# A nanobody against a Triticinae knottin-like protein

A leucine on one of the target's strands sits at the heart of this site, within reach of all three CDR loops of a 122-residue nanobody. The target is a knottin scorpion toxin-like domain-containing protein from Triticinae. All structures and binding outcomes here come from computation, and none from measurement.

Target sequence: MESKAILLCLMLILQLGNSIHVEQCRQEASFTSPNCTKATCQSACQKSWGDDVLHVVCRITGITLETCYCIVCA

Starting nanobody: EVQLQASGGGLVQAGGSLRLSCAASGSTSSIISYAWYRQSPGKERELVAKSKLDGLVYADSVKGRFTISNDAAKNTVDLQMNSLKPEDTAVYYCNAITMTWRGDPAVFGWVWGQGTQVTVSS

In silico complex, binder last:
């Protein structure tokens, strides 16, 4: 194991460790219904996740079905 | 791909105002959030202002003085900075969170612009 390579890796890791903490985002399914609107999706997501909700999206996920997704970032 | 370009920094006296602007280009329809961060020498980069689902979030140190605004038609996000203090001296960075559906689940990204220097003299 080369000590110079280990030192270079540690220096690179320290440089990366000086960056801002990056929020991690994930999607969470909230409900599926024939009618998903921004308003109903937003209300459901805020009820489940509160202030952690960054964004909401209604997607077509079946022939006549739409799914509300909560984009949660913390 | 999304690219961000921040502008509007400069030197201003305490009590003055500046307006920063961040222009987005590329796959801008993938952007779901804009934010402004700042970094003073020897300190960690900190959140200044962020757009969220239920409104806007501001750092306590800038509440009432700074306003973030977004123009989706122009793909810009601005930071209006009023009543500037020497403590606001920093490099200011705009940031975007992106989301793409390549399948299920979605893929998220973080994009940073180049910084713009704001210097507030006493």
């Amino acid at each position: 194991m080369e000590s110079k390579a280990i030192l270079l890796c540690l220096m690179l890791i320290l440089q990366l460790g000086n960056s801002i903490h990056v929020e991690q985002c994930r999607q969470e399914a909230s409900f599926t219904s024939p009618n998903c609107t921004k308003a109903t999706c937003q209300s459901a997501c805020q009820k489940s996740w509160g202030d952690d909700v960054l964004h909401v999206v209604c997607r077509i996920t079946g022939i006549t079905l739409e799914t509300c997704y909560c984009i949660v970032c913390a | 791909e999304v690219q961000l370009q921040a502008s509007g920094g400069g030197l201003v006296q305490a009590g003055g105002s500046l307006r920063l602007s961040c222009a987005a280009s590329g796959s801008t329809s993938s952007i779901i959030s804009y934010a402004w961060y700042r970094q003073s020498p020897g300190k960690e980069r900190e959140l200044v202002a962020k757009s969220k689902l239920d409104g806007l979030v501001y750092a306590d140190s800038v509440k009432g003085r700074f306003t973030i605004s977004n123009d989706a038609a122009k793909n810009t996000v601005d930071l209006q900075m009023n009543s500037l203090k020497p403590e606001d001296t920093a490099v200011y960075y705009c940031n975007a969170i992106t989301m793409t559906w390549r399948g299920d689940p979605a893929v998220f990204g973080w994009v940073w612009g180049q910084g713009t220097q704001v210097t507030v003299s006493s």

Numbering runs sequentially along each chain, without an antibody scheme. Each step makes one or more swaps in the parent, the best design so far. Swapped residues belong to the binder, and the residues they touch belong to the target.

## The strand face

The first step puts alanine in place of Ser33, arginine in place of Trp101 and glycine in place of Asp104. Ser33 touches target Leu54, Trp101 lies against Gln27, Arg59 and Tyr69, and Asp104 hydrogen-bonds to Gln27. The combination is expected to hurt. No reliable binding mode emerges, and the swaps cannot be judged separately.

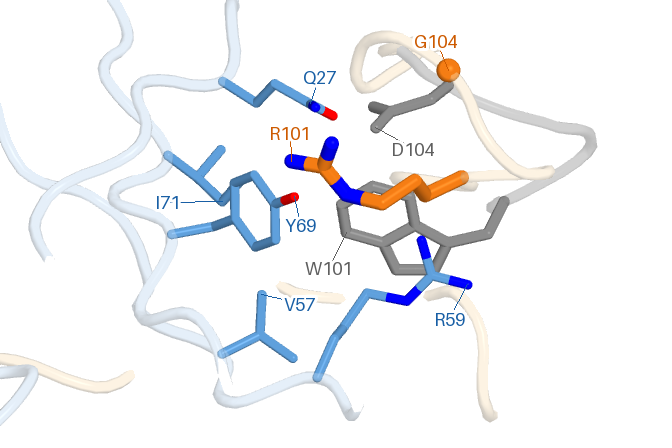
Arg101 and Gly104 overlaid on the parent's pose near target Gln27, Arg59 and Tyr69, with old side chains gray, new ones orange and target residues blue. Only one of the repeated predictions is pictured each time, with dashes for its possible hydrogen bonds; some don't hold up in repeat predictions, and the text doesn't count them.

Next comes glutamate in place of Ser33 alone, at CDR1's contact with target Leu54. Predicted affinity falls. The variant's placement is uncertain, but a long, charged side chain probably fits poorly beside the leucine.

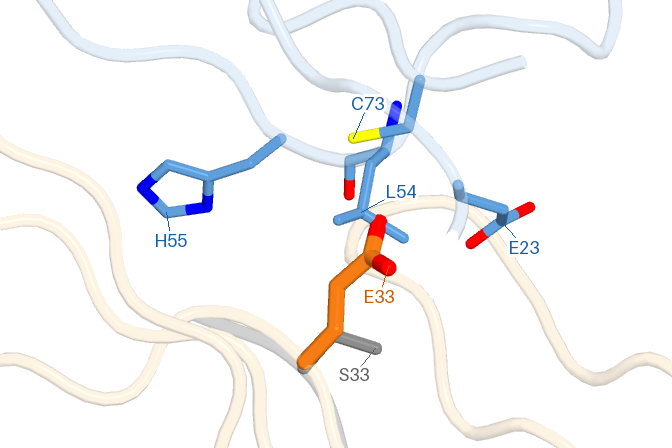
Glutamate in place of Ser33, overlaid on the parent's pose near target Glu23, Leu54 and His55.

CDR3 then receives valine in place of Ile97, leucine in place of Trp101 and phenylalanine in place of Ala106. Ile97 rests on target Cys25 and Leu54, Trp101 covers the Tyr69 patch, and Ala106's backbone hydrogen-bonds to Gln27. The set is predicted to be deleterious. It yields no dependable complex to show which swap matters.

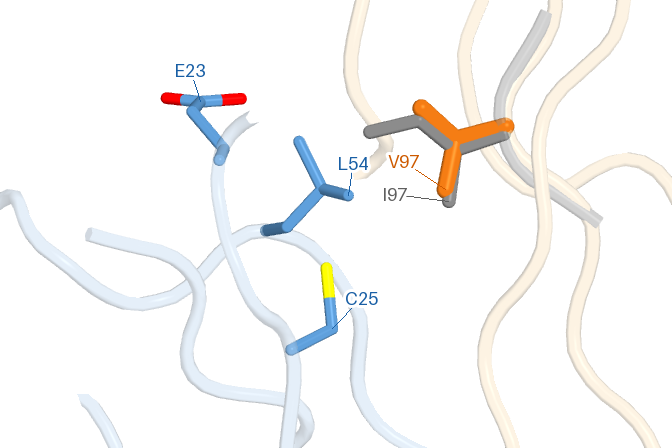
Valine in place of Ile97, overlaid on the parent's pose near target Cys25 and Leu54.

The following step isolates leucine in place of Trp101, whose ring meets target Gln27, Arg59 and Tyr69. This is expected to hurt. The docking is unresolved, though leucine likely lacks the broad, flat surface that suits arginine and tyrosine neighbours.

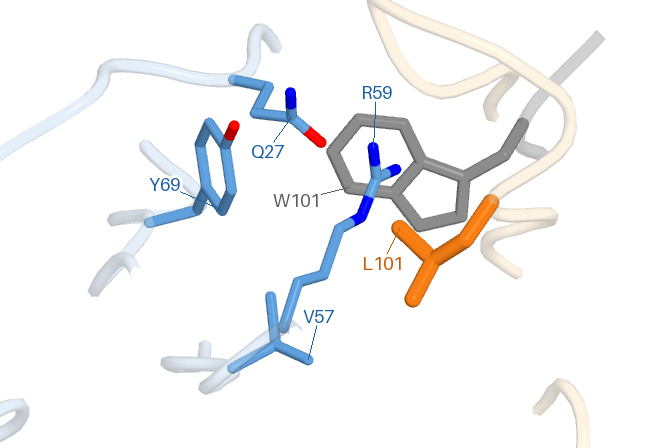
Leucine in place of Trp101, with target Gln27, Val57, Arg59 and Tyr69.

Threonine in place of Ile32 alters a CDR1 side chain that leans on target Leu54 and His55. The swap is predicted to be damaging, and the model finds no convincing fit. Threonine keeps the branching but is shorter and more polar, so it may cover this patch less well.

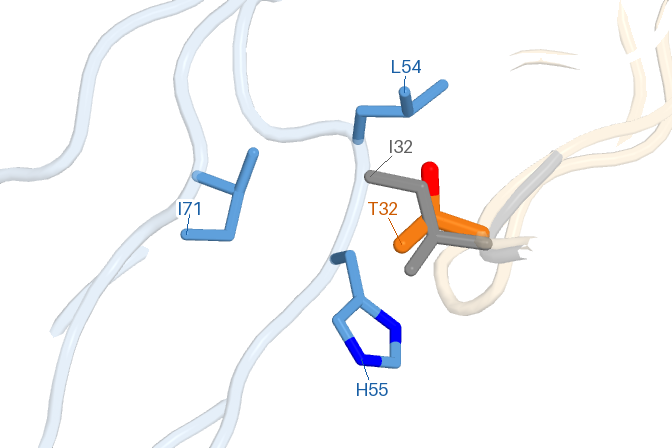
Threonine in place of Ile32, overlaid on the parent's pose near target Leu54 and His55.

Another step combines proline in place of Ser33, tryptophan in place of Leu53 and proline in place of Phe108. Ser33 borders target Leu54. Leu53 nestles against Gln42, Val53 and Val56 and makes a backbone hydrogen bond with Leu54, while Phe108 covers Cys25, Arg26 and Ile71. Predicted affinity drops. With no trustworthy structure, backbone strain from the prolines and crowding by tryptophan both remain possible causes.

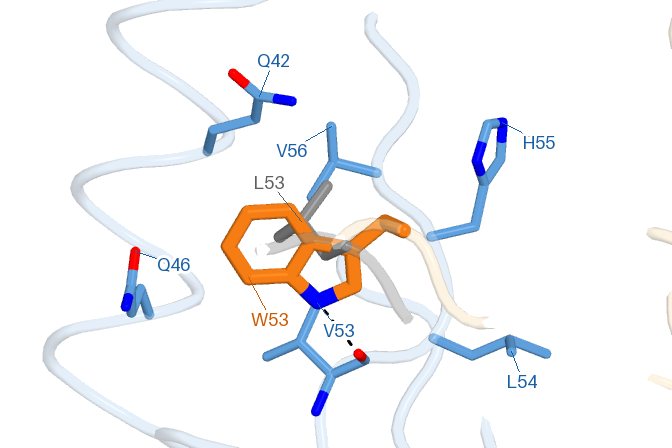
Tryptophan in place of Leu53, with target Gln42, Val53, Leu54 and Val56.

## CDR3 and neighbouring CDR1

The next step has leucine in place of Ile97, asparagine in place of Asp104 and serine in place of Phe108. Ile97 and Phe108 flank target Cys25, and Asp104 bonds to Gln27. Together the swaps are expected to hurt, and the binder's position is left in doubt. Losing the phenyl ring's hydrophobic cover is one plausible cause.

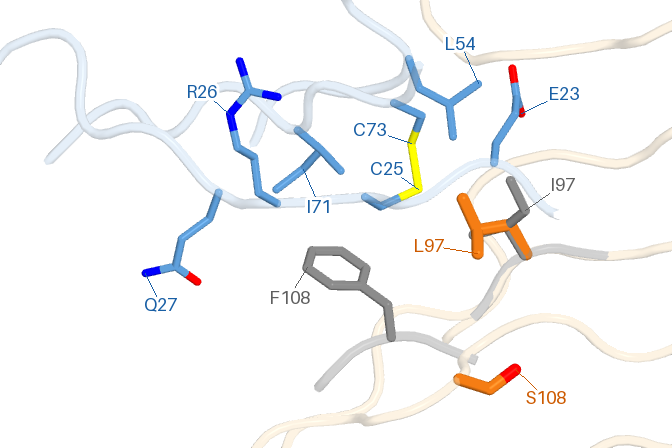
Leu97 and Ser108 overlaid on the parent's pose near target Cys25, Arg26, Leu54 and Ile71.

Glutamate in place of Pro105 changes a loop residue that sits against target Gln27. The swap is predicted to be highly advantageous, and this variant becomes the parent. Glu105 itself only grazes Gln27, but its neighbours rearrange. Binder Gly103 gains a backbone hydrogen bond to target Arg59, and Asp104 forms a salt bridge with the same arginine. Asp104 now bonds to Gln27 through its backbone instead of its side chain, while Trp101 loses contact with Gln27. Removing the rigid proline probably lets the loop settle more closely onto the strands.

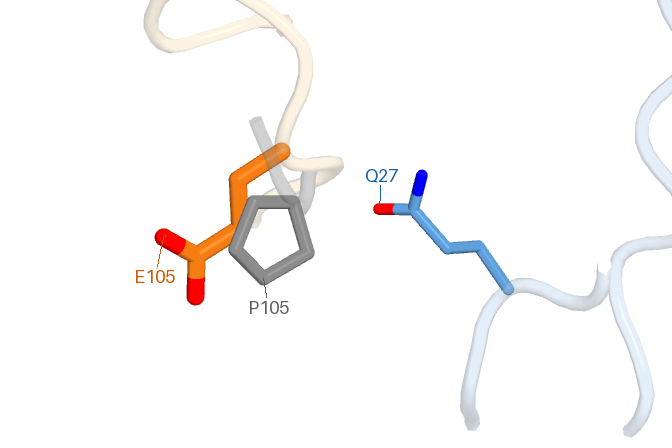
Glutamate in place of Pro105, beside target Gln27.

The new parent receives glycine in place of Ile32, leucine in place of Ile97 and isoleucine in place of Phe108. Between them, the old residues cover target Leu54, His55, Cys25, Arg26 and Ile71. Predicted affinity falls steeply. No credible complex results, perhaps because the hydrophobic contact is thinned or reshaped in several places at once.

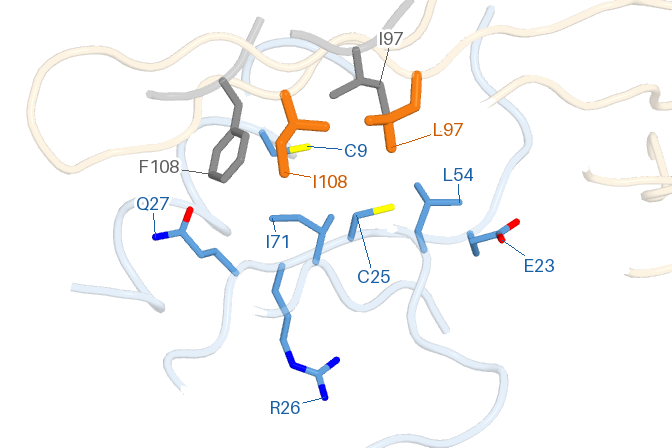
Ile108 and Leu97, with target Cys25, Arg26, Leu54 and Ile71.

Arginine in place of Trp101 is now tried alone, where the ring rests on target Val57, Arg59 and Tyr69. This is predicted to be strongly deleterious, with no settled binding mode. Like leucine, arginine gives up the aromatic surface, and it may also be repelled by Arg59.

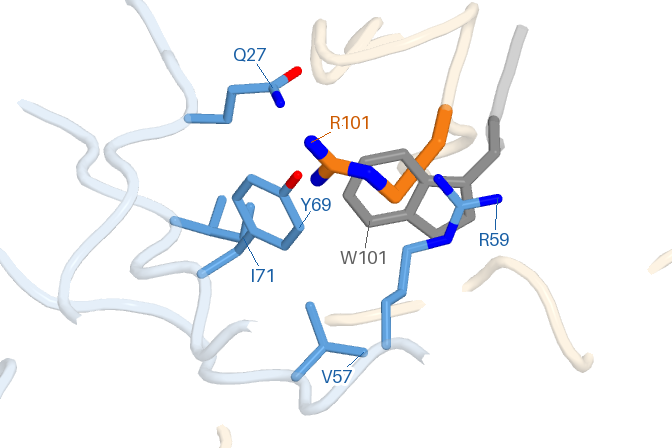
Arginine in place of Trp101, overlaid on the parent's pose near target Val57, Arg59 and Tyr69.

Valine in place of Ile32 trims one carbon from the contact with target Leu54 and His55. It is expected to hurt badly, and the docking again becomes unreliable. Since nonpolar valine and polar threonine both fare poorly, isoleucine's extra reach seems to matter.

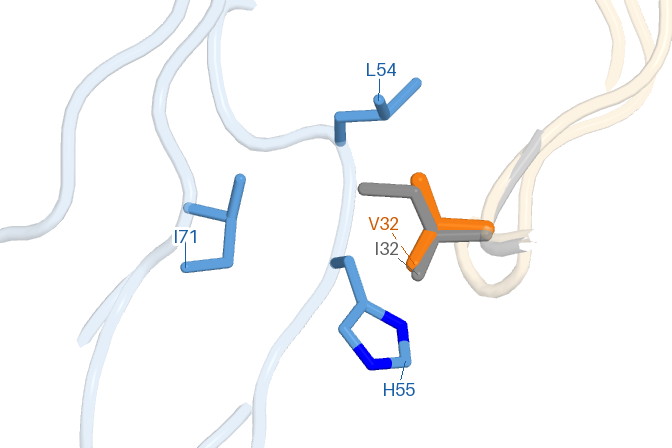
Valine in place of Ile32, overlaid on the parent's pose near target Leu54 and His55.

## CDR2 and the edges of the site

A further step brings isoleucine in place of Leu53, tyrosine in place of Asp54 and glycine in place of Ala106. Leu53 touches target Gln42, Val53, His55 and Val56 and bonds to the Leu54 backbone. Asp54 hydrogen-bonds to Gln46, and Ala106 both touches and bonds to Gln27. The set is predicted to be neutral, so the parent stays.

Ile53 keeps the backbone bond and leans on target Leu54 instead of His55 and Val56. Tyr54 lies along Gln42 and Gln46, bonding to the Gln42 backbone. Gly106 retains its backbone bond, and binder Trp101 returns to Gln27. Gains and losses may simply cancel.

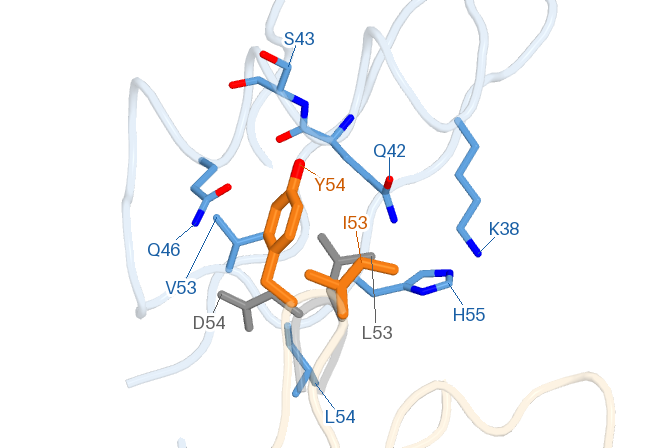
Ile53 and Tyr54, with target Gln42, Gln46, Val53 and Leu54.

Asparagine in place of Trp110 replaces a ring that rests on target Val22 and Glu23 and hydrogen-bonds to the Glu23 backbone. The swap is predicted to be tolerated, with no clear gain, and is not carried forward. Asn110 hardly reaches either residue, which suggests that this peripheral contact contributes little.

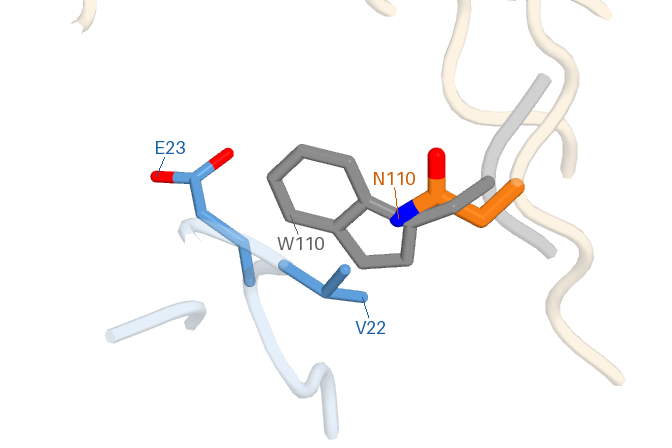
Asparagine in place of Trp110, with target Val22 and Glu23.

Then come glutamine in place of Ser33, leucine in place of Ile97 and tyrosine in place of Phe108. Ser33 and Ile97 share target Leu54, and Phe108 lies over Cys25, Arg26 and Ile71. The combination is predicted to be severely damaging. No firm pose is found, so the added bulk and altered shape cannot be told apart as causes.

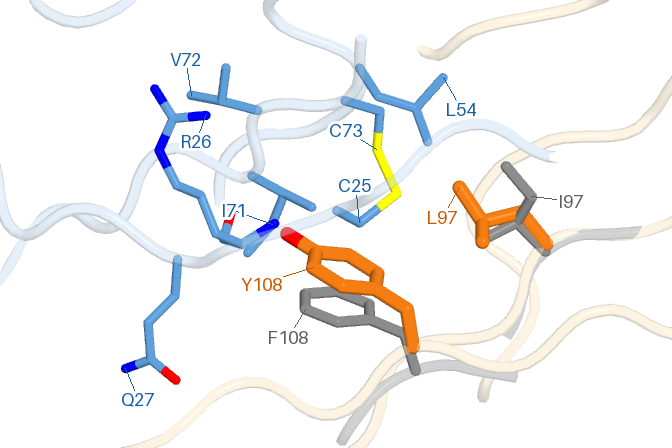
Tyr108 and Leu97 overlaid on the parent's pose near target Cys25, Arg26, Leu54 and Ile71.

The next step puts aspartate in place of Ser29, asparagine in place of Asp54 and glycine in place of Asp104. Ser29 has no lasting contact, Asp54 bonds to target Gln46, and Asp104 holds Gln27 by its backbone and Arg59 by a salt bridge. The set is expected to help, and all three swaps enter the parent.

Asp29 also makes no lasting contact, while Asn54 keeps the Gln46 bond and packs against that residue. Gly104 preserves the backbone bond without the salt bridge, and binder Trp101 regains Gln27. Removing a negative charge near target Asp51 may contribute, but no swap can be credited alone.

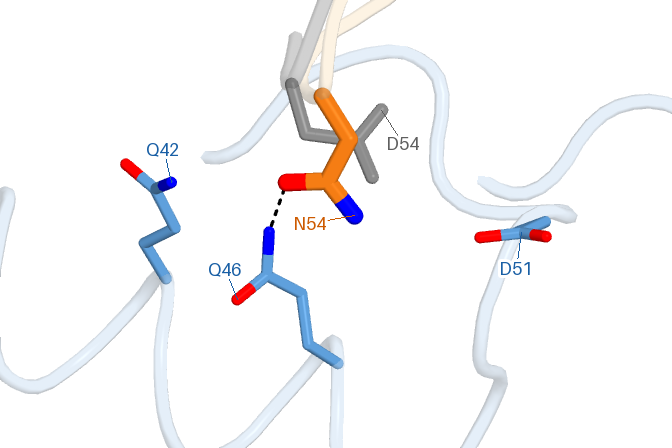
Asparagine in place of Asp54, with target Gln42, Gln46 and Asp51.

Valine in place of Leu53 shortens a side chain lodged among target Gln42, Gln46, Val53 and Val56, at the backbone pairing with Leu54. Predicted affinity rises, and the swap is kept. Binder Val53 maintains that pairing, adds a backbone hydrogen bond to Gln42 and packs against Gln42, Val53, Leu54 and Val56. Both it and binder Asn54 lose touch with Gln46. The compact, strand-favoring valine may let CDR2 sit closer between helix and strand.

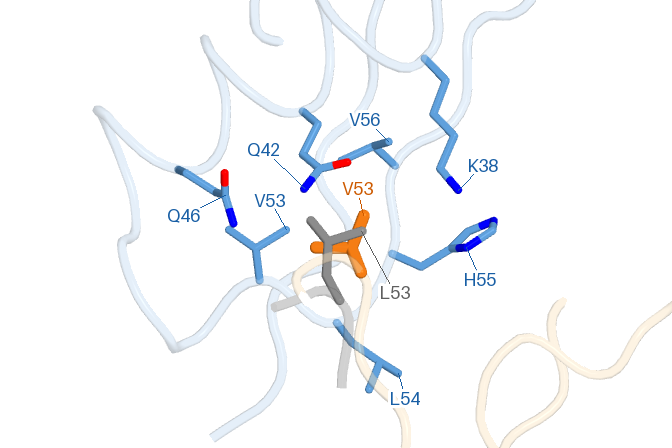
Valine in place of Leu53, with target Gln42, Val53, Leu54 and Val56.

## The whole interface

The best design carries Asp29, Val53, Asn54, Gly104 and Glu105. Its interface is modelled with confidence, and its predicted binding is far better than the starting design's.

Best design: EVQLQASGGGLVQAGGSLRLSCAASGSTDSIISYAWYRQSPGKERELVAKSKVNGLVYADSVKGRFTISNDAAKNTVDLQMNSLKPEDTAVYYCNAITMTWRGGEAVFGWVWGQGTQVTVSS

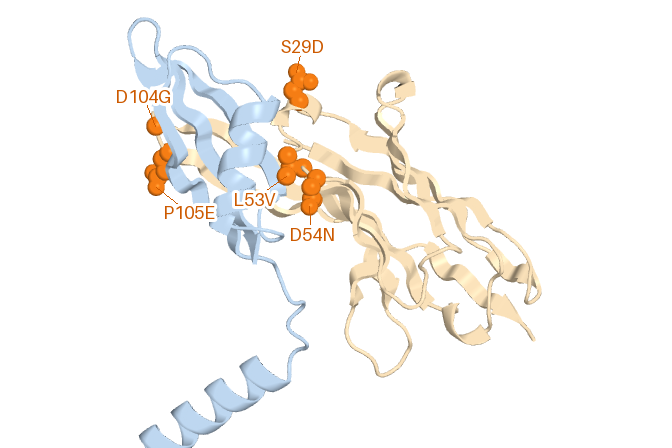
The final complex, with the target pale blue, the binder pale orange and side chains that differ from the start as orange spheres.

The predictions favor close hydrophobic cover of the target's strands. Target Leu54 and His55 want isoleucine at binder position 32, with a small serine alongside at 33, and the Arg59 and Tyr69 patch wants tryptophan at 101. Binder Ile97 and Phe108 around target Cys25 look worth keeping, although neither is tested alone.

They also favor backbone hydrogen bonds, made by a compact valine at binder position 53 to target Gln42 and Leu54, and by binder positions 103, 104 and 106 to Arg59 and Gln27. The salt bridge to Arg59 appears dispensable, as does the ring of binder Trp110. Binder Lys50 pairs with target Glu23 in both the starting and best designs, but is untested.

The choices to avoid, by these predictions, are a shorter side chain at 32, glutamate at 33, leucine or arginine at 101, and proline at 105.